Scientist: The target is subunit H of an archaeal DNA-directed RNA polymerase: MPDGGKIDVSLNNLVPKHEVISKSEEDKLLEAIGIRKQQLPKLKVTDPQCKLLGAKIGDVVKISRTDMGPNYYYRRVVK

The starting binder is an antibody Fv, numbered sequentially along each chain: VH: QVQLQQSGAELMKPGASVKISCKATGYTFTDSIMEWVKQRPGHGLEWIGEIYPETGKIHYNEKFKGKATFTADKSSNTAYMQLSSLTSEDSAVYYCAREEITDDIYIDYWGQGTSVTVSS VL: DIKMTQSPSSMYASLGERVTITCKASQDISDYLNWFQQKPGKSPKTLIYRATNLADGVPSRFSGSGSGQDYSLTISSLEYEDMGIYYCLQDKSTRLTFGSGTKLEIK

Structure prediction before any mutation:
């Protein structure tokens, strides 16, 4: 959990939960929806959410939106 | 500079197996996808399948399931394709090709090709 | 599978001519269309990715266009080094498919 004067995103429901998913989960996702990885929307590695997560280029980030119903969005981390 | 160096030409007998190597240099091997492509004279390019070296995940063209087998060795930065039960239909030039994945994903580099000739 | 219909299968053109090669997909491929050049005895070389993006080191006389199912490769002013076979490839689906190729000869 990143501290040091940063906002605790776990306490703010206006900021969707972001998490890096495993390669196994990524594989299941892509198979289930029938797309290639390049069709996922991009998320720059310099994005503040990537820095907080320690996300690396090639990771897939799951974004959970519960304030507007149970919706999940996926982005691939790029340069 | 990115380079894909494939193993040399192979002259094979029917029923044998052959293993083609594709050694990658000049980039991070696990930050890529390796494609395999067949080219028979007069038949153009035909996709065989792909491997994700980081995970070992593979997608095969259904036509080549049971014929082609992919592996990747992260320690030597080398991808392999094995062709089994060779027939004259397998005589072709085989290419490896890289998809760079750090931004846009597309084939950007090709190996020099490996000629496989199966005597009838 | 997504079928890629490439035309013409072969053509002759003069130096300095504008050349257009077309590729039609059997379904929408959302600009996931690539072009390659293959000179005799050589491996393919990537020219265009994502329908319109010029790959590094490719001369600006090459350009890509199109959307949906219909795509084109254009050489604005043909040079002698452009002789070869041109292929399109769709990478929209997990099963990649190539067009049958266009042989370009200079006369």

Where does it sit?

Colleague: The heavy-chain CDR2 faces a target helix bearing K23, D27 and E31. The target's loop residue R36 forms salt bridges with heavy-chain E35, E50 and E99. The heavy-chain CDR3 reaches target K37, Q38, K42, I57 and R76, while the light chain meets Q38 and Q39. All the structures and outcomes we discuss are a model's predictions, plausible but untested by experiment.

Scientist: What happens with light-chain K92Q and T94W together, in CDR3?

Colleague: The pair is predicted to impair binding. In the parent, light-chain K92 rests against target Q39 and makes a backbone hydrogen bond with it, while T94 grazes target I35 and R36. The mutant cannot be placed reliably. Tryptophan may be too bulky here, but neither edit can be blamed alone.

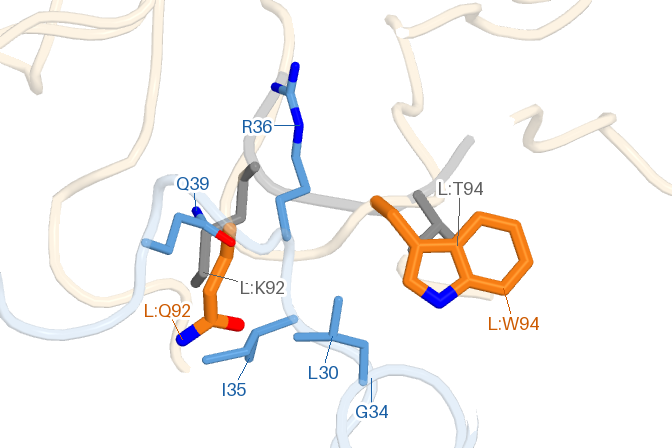
Light-chain K92Q and T94W near target I35, R36 and Q39, with old side chains gray, new ones orange and target residues blue. The close-ups each come from a single predicted structure, whose polar contacts are dashed; a bond that most other predictions lack is treated as absent in the text.

Scientist: And heavy-chain I33V in CDR1 with I105L in CDR3?

Colleague: Computed binding is essentially unchanged, so the parent stays. Valine gives up a faint contact with target R36. Leucine still lies against target Q38, but loses isoleucine's packing with K37 and R76. Light-chain D91 gains a salt bridge to target R36, which may compensate.

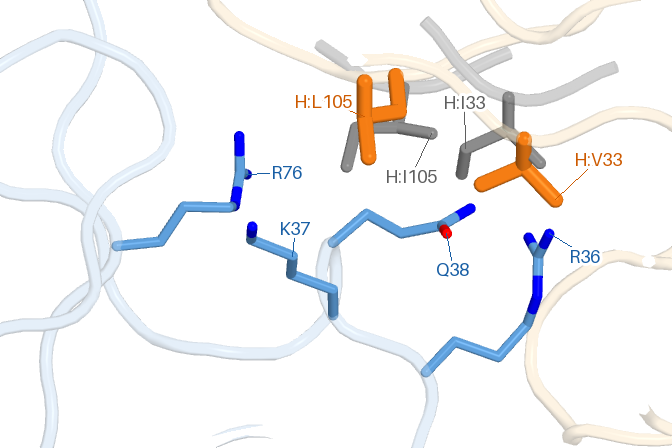
Heavy-chain I33V and I105L with target R36, K37, Q38 and R76.

Scientist: What about heavy-chain I33F?

Colleague: That mutant is less likely to bind, by the model. Isoleucine only brushes target R36, and with phenylalanine no dependable pose emerges. Since the smaller valine is tolerated in the previous pair, I suspect there is too little room for a ring.

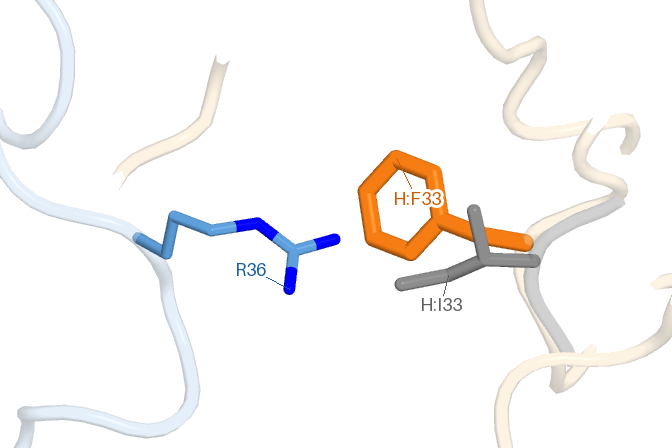
Heavy-chain I33F, laid onto the parent's pose, beside target R36.

Scientist: How does heavy-chain T102V, in CDR3, fare?

Colleague: It is predicted to bind far more tightly, and becomes the parent. Valine replaces threonine's hydroxyl with a methyl, which plausibly suits the hydrophobic target I57 that both lie against. The residue's backbone hydrogen bond moves from target K79 to G58. Farther off, heavy-chain E54 settles against target K23, and heavy-chain T55 hydrogen-bonds to target D27. Heavy-chain D103 and D104 lose their salt bridges to target K42, so those appear dispensable.

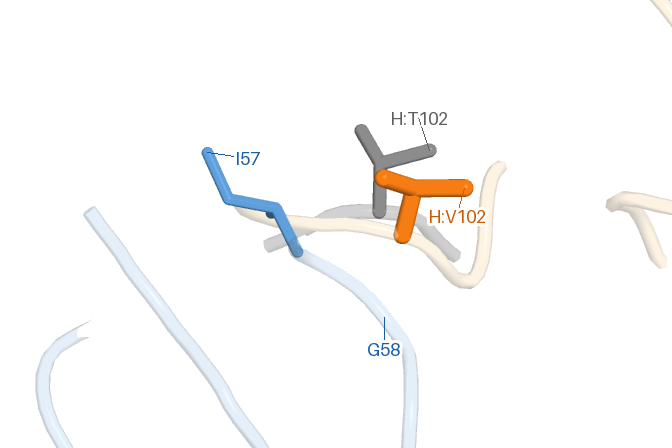
Heavy-chain T102V with target I57 and G58, the old binder laid onto the new pose.

Scientist: What does heavy-chain K57R do in CDR2?

Colleague: Computed binding goes up, and this mutant takes over as parent. Lysine already pairs with target D27 and E31 in this pose. Arginine keeps those salt bridges and extends its packing from D27 to E31, while heavy-chain Y52 and H59 also close on the helix. The broad guanidinium group probably gives a fuller fit.

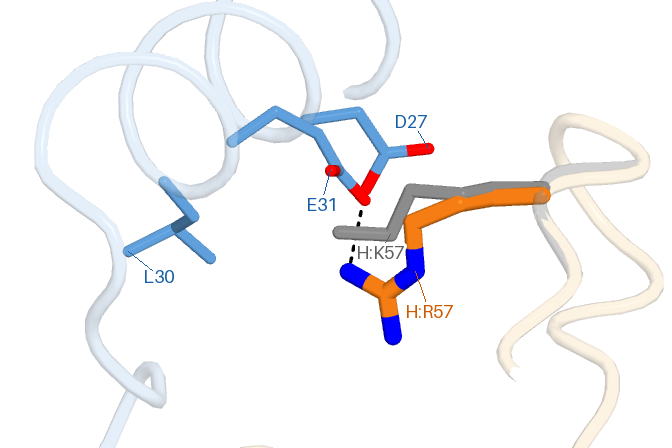
Heavy-chain K57R with target D27, L30 and E31.

Scientist: And light-chain D91F, in CDR3?

Colleague: It is far inferior by the score. The backbone hydrogen bond with target Q38 survives, and the ring even adds packing there, so the contacts don't explain the drop. Perhaps a large nonpolar group fits poorly in the polar surroundings of target R36 and Q38.

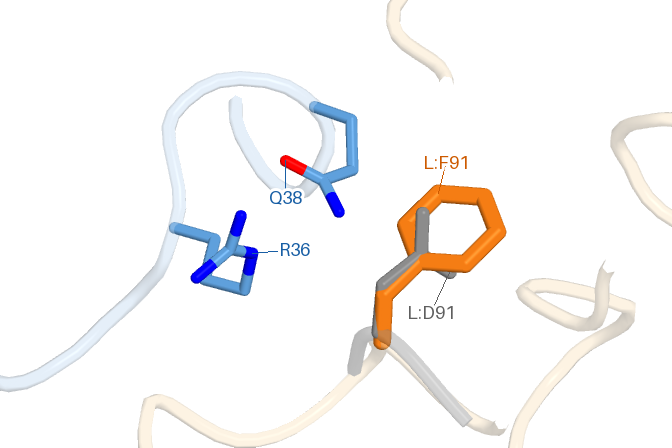
Light-chain D91F with target R36 and Q38.

Scientist: Suppose heavy-chain Y52R in CDR2 comes with I101L in CDR3?

Colleague: Together they are predicted to improve binding, and both carry forward. Tyrosine simply leans on target D27. Arginine does that too and adds salt bridges to E26 and D27, despite the nearby positive K23 and K37. Leucine turns a marginal contact with target K37 into packing and a backbone hydrogen bond. This mutant alone cannot apportion the gain.

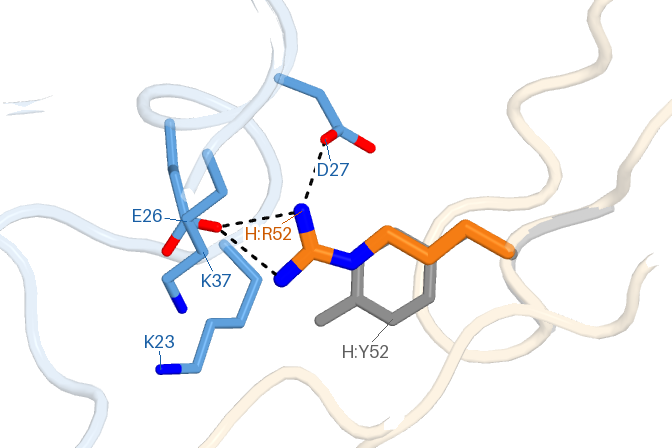
Heavy-chain Y52R with target K23, E26, D27 and K37.

Scientist: What about light-chain K92L?

Colleague: The model finds it about as likely to bind as the parent, which we keep. Leucine preserves both the packing and the backbone hydrogen bond with target Q39, suggesting that lysine's charge matters little.

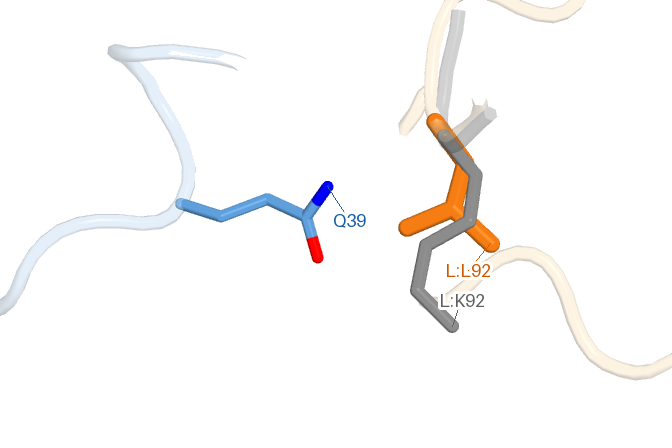
Light-chain K92L beside target Q39.

Scientist: And heavy-chain T55D, in CDR2?

Colleague: Computed binding goes down sharply. Threonine nestles against target K23 and D27 and hydrogen-bonds to D27. Aspartate loses those contacts and puts a negative charge near D27, so repulsion is the likely cause. Heavy-chain E54 gains a salt bridge to target K23, but heavy-chain R52 and E35 lose theirs to target E26 and R36, respectively.

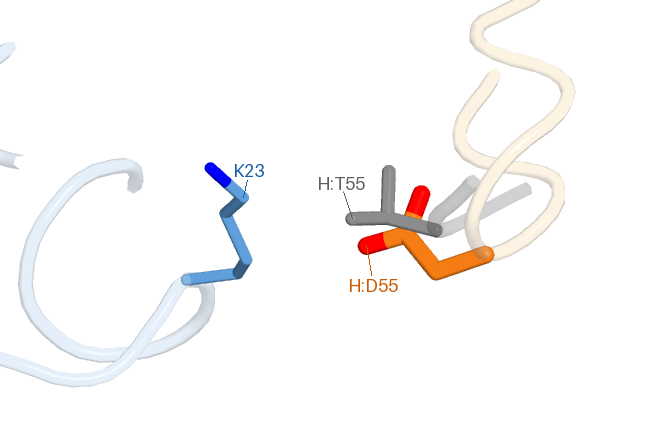
Heavy-chain T55D with target K23, the old binder laid onto the new pose.

Scientist: How about heavy-chain H59Y in CDR2 with light-chain S93G in CDR3?

Colleague: They are level with the parent by the score, and are not kept. Histidine packs against target E31 and hydrogen-bonds to it, whereas tyrosine only skims E31 and R36. Glycine, like serine, hardly reaches target R36. The histidine's bond seems unnecessary, at least in this pairing.

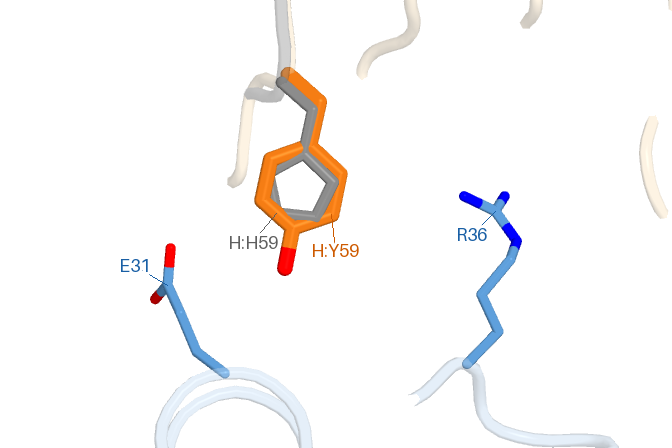
Heavy-chain H59Y with target E31 and R36.

Scientist: And heavy-chain D103S with light-chain T94V, each in CDR3?

Colleague: This mutant is predicted to bind much more weakly. Heavy-chain position 103 has only glancing contacts either way. Light-chain 94 trades packing against target I35 for a backbone hydrogen bond with R36. The heavy-chain CDR3 loses L101's backbone bond to target K37, V102's to target G58, and I105's packing against K37. Heavy-chain D104 gains salt bridges to target K42 and R76, apparently a poor exchange. Either edit could be responsible.

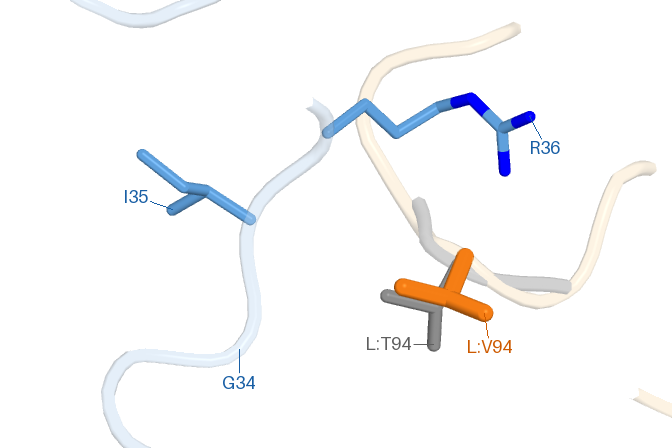
Light-chain T94V with target G34, I35 and R36.

Scientist: What if heavy-chain R52Y restores the tyrosine?

Colleague: The reversal is predicted to impair binding. The salt bridges to target E26 and D27 vanish, and tyrosine scarcely meets D27. Because heavy-chain L101 remains, this isolates a benefit from arginine, probably its charge pairing with the helix.

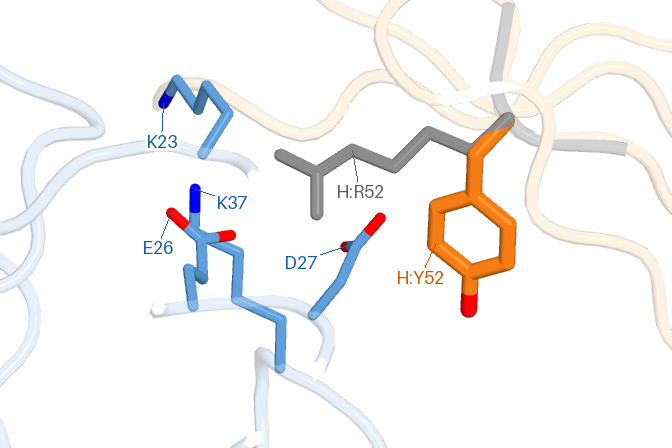
Heavy-chain R52Y with target K23, E26, D27 and K37.

Scientist: And heavy-chain E35L, in CDR1?

Colleague: Computed binding holds about steady, so the parent stands. Glutamate's salt bridge to target R36 disappears, and leucine makes no lasting contact with the target. Heavy-chain E50 and E99 may be enough to satisfy that arginine.

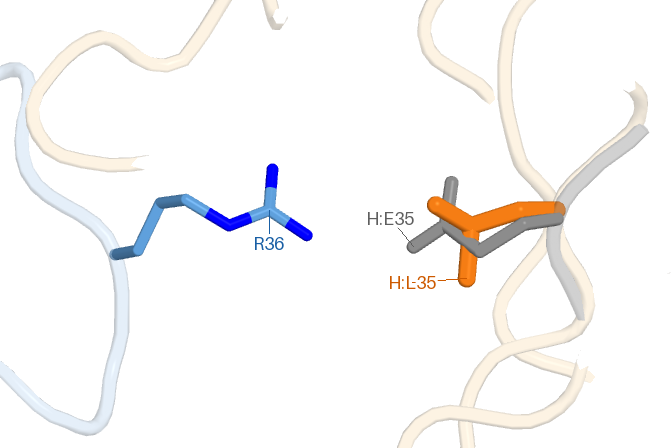
Heavy-chain E35L near target R36.

Scientist: What do heavy-chain L101F and light-chain S93K do together?

Colleague: They make little predicted difference to binding, and neither is carried forward. Phenylalanine still lies against target K37, without leucine's backbone hydrogen bond. Lysine remains at the fringe, near target G34 and R36. Elsewhere, hydrogen bonds appear from heavy-chain D103 to the target's K79 backbone and from light-chain T94 to target R36, while packing against target R76 and I35 is lost. These changes may cancel.

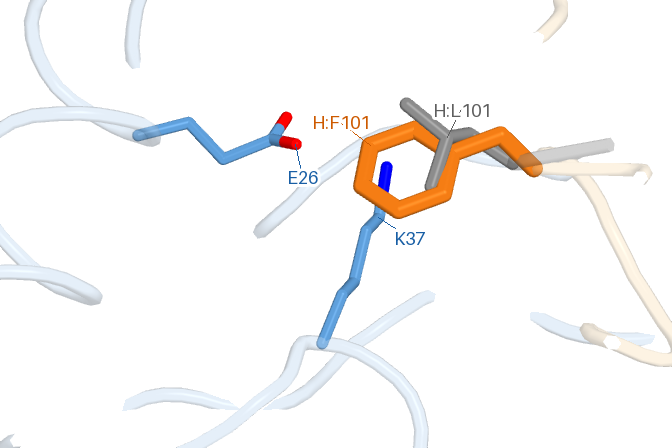
Heavy-chain L101F with target E26 and K37.

Scientist: And heavy-chain R57F?

Colleague: By the score it roughly ties, leaving the parent in place. In this parent, heavy-chain R57 packs against target D27 and E31 without its earlier salt bridges, and phenylalanine covers the same residues. With heavy-chain R52 present, a broad, flat side chain seems to matter more here than charge.

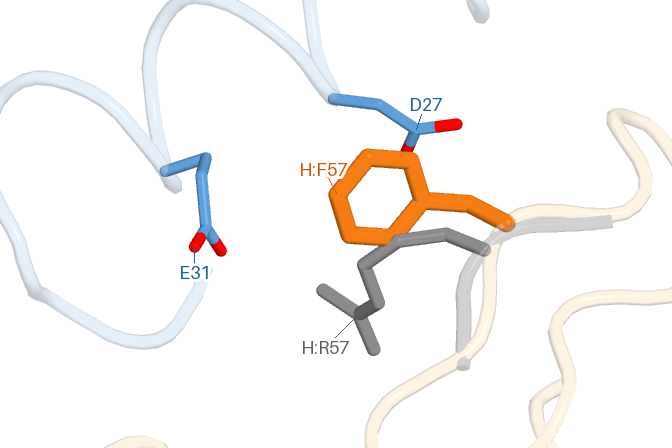
Heavy-chain R57F with target D27 and E31.

Scientist: Which design comes out best overall?

Colleague: The one carrying heavy-chain Y52R, K57R, I101L and T102V, with the light chain unchanged. It is predicted to bind far more tightly than the start, with a confidently modelled interface. Its sequence is: VH: QVQLQQSGAELMKPGASVKISCKATGYTFTDSIMEWVKQRPGHGLEWIGEIRPETGRIHYNEKFKGKATFTADKSSNTAYMQLSSLTSEDSAVYYCAREELVDDIYIDYWGQGTSVTVSS VL: DIKMTQSPSSMYASLGERVTITCKASQDISDYLNWFQQKPGKSPKTLIYRATNLADGVPSRFSGSGSGQDYSLTISSLEYEDMGIYYCLQDKSTRLTFGSGTKLEIK

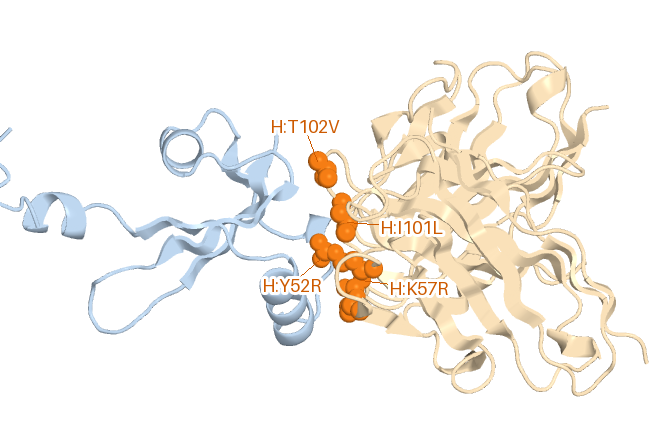
The whole final complex, with the target pale blue, the binder pale orange and side chains that differ from the start as orange spheres.

Scientist: So what does this target want from a binder?

Colleague: The predictions favor valine at heavy-chain 102 against target I57, with its backbone bonded to G58, and nonpolar side chains at heavy-chain 101 and 105 along target K37 and Q38. For the helix bearing target E26, D27 and E31, they favor arginine at heavy-chain 52, a neutral hydrogen-bonding threonine at 55, and arginine or phenylalanine at 57. Target R36 sits among heavy-chain acids, though E35 appears replaceable. Light-chain Y32, D91 and K92 hold target Q38 and Q39, with leucine tolerated at 92.

The predictions argue against aspartate at heavy-chain 55, and against phenylalanine at heavy-chain 33 or light-chain 91. Light-chain 94 calls for caution, although its edits come only in pairs. Salt bridges to target K42 do not appear worth giving up the heavy-chain CDR3's backbone bonds to K37 and G58.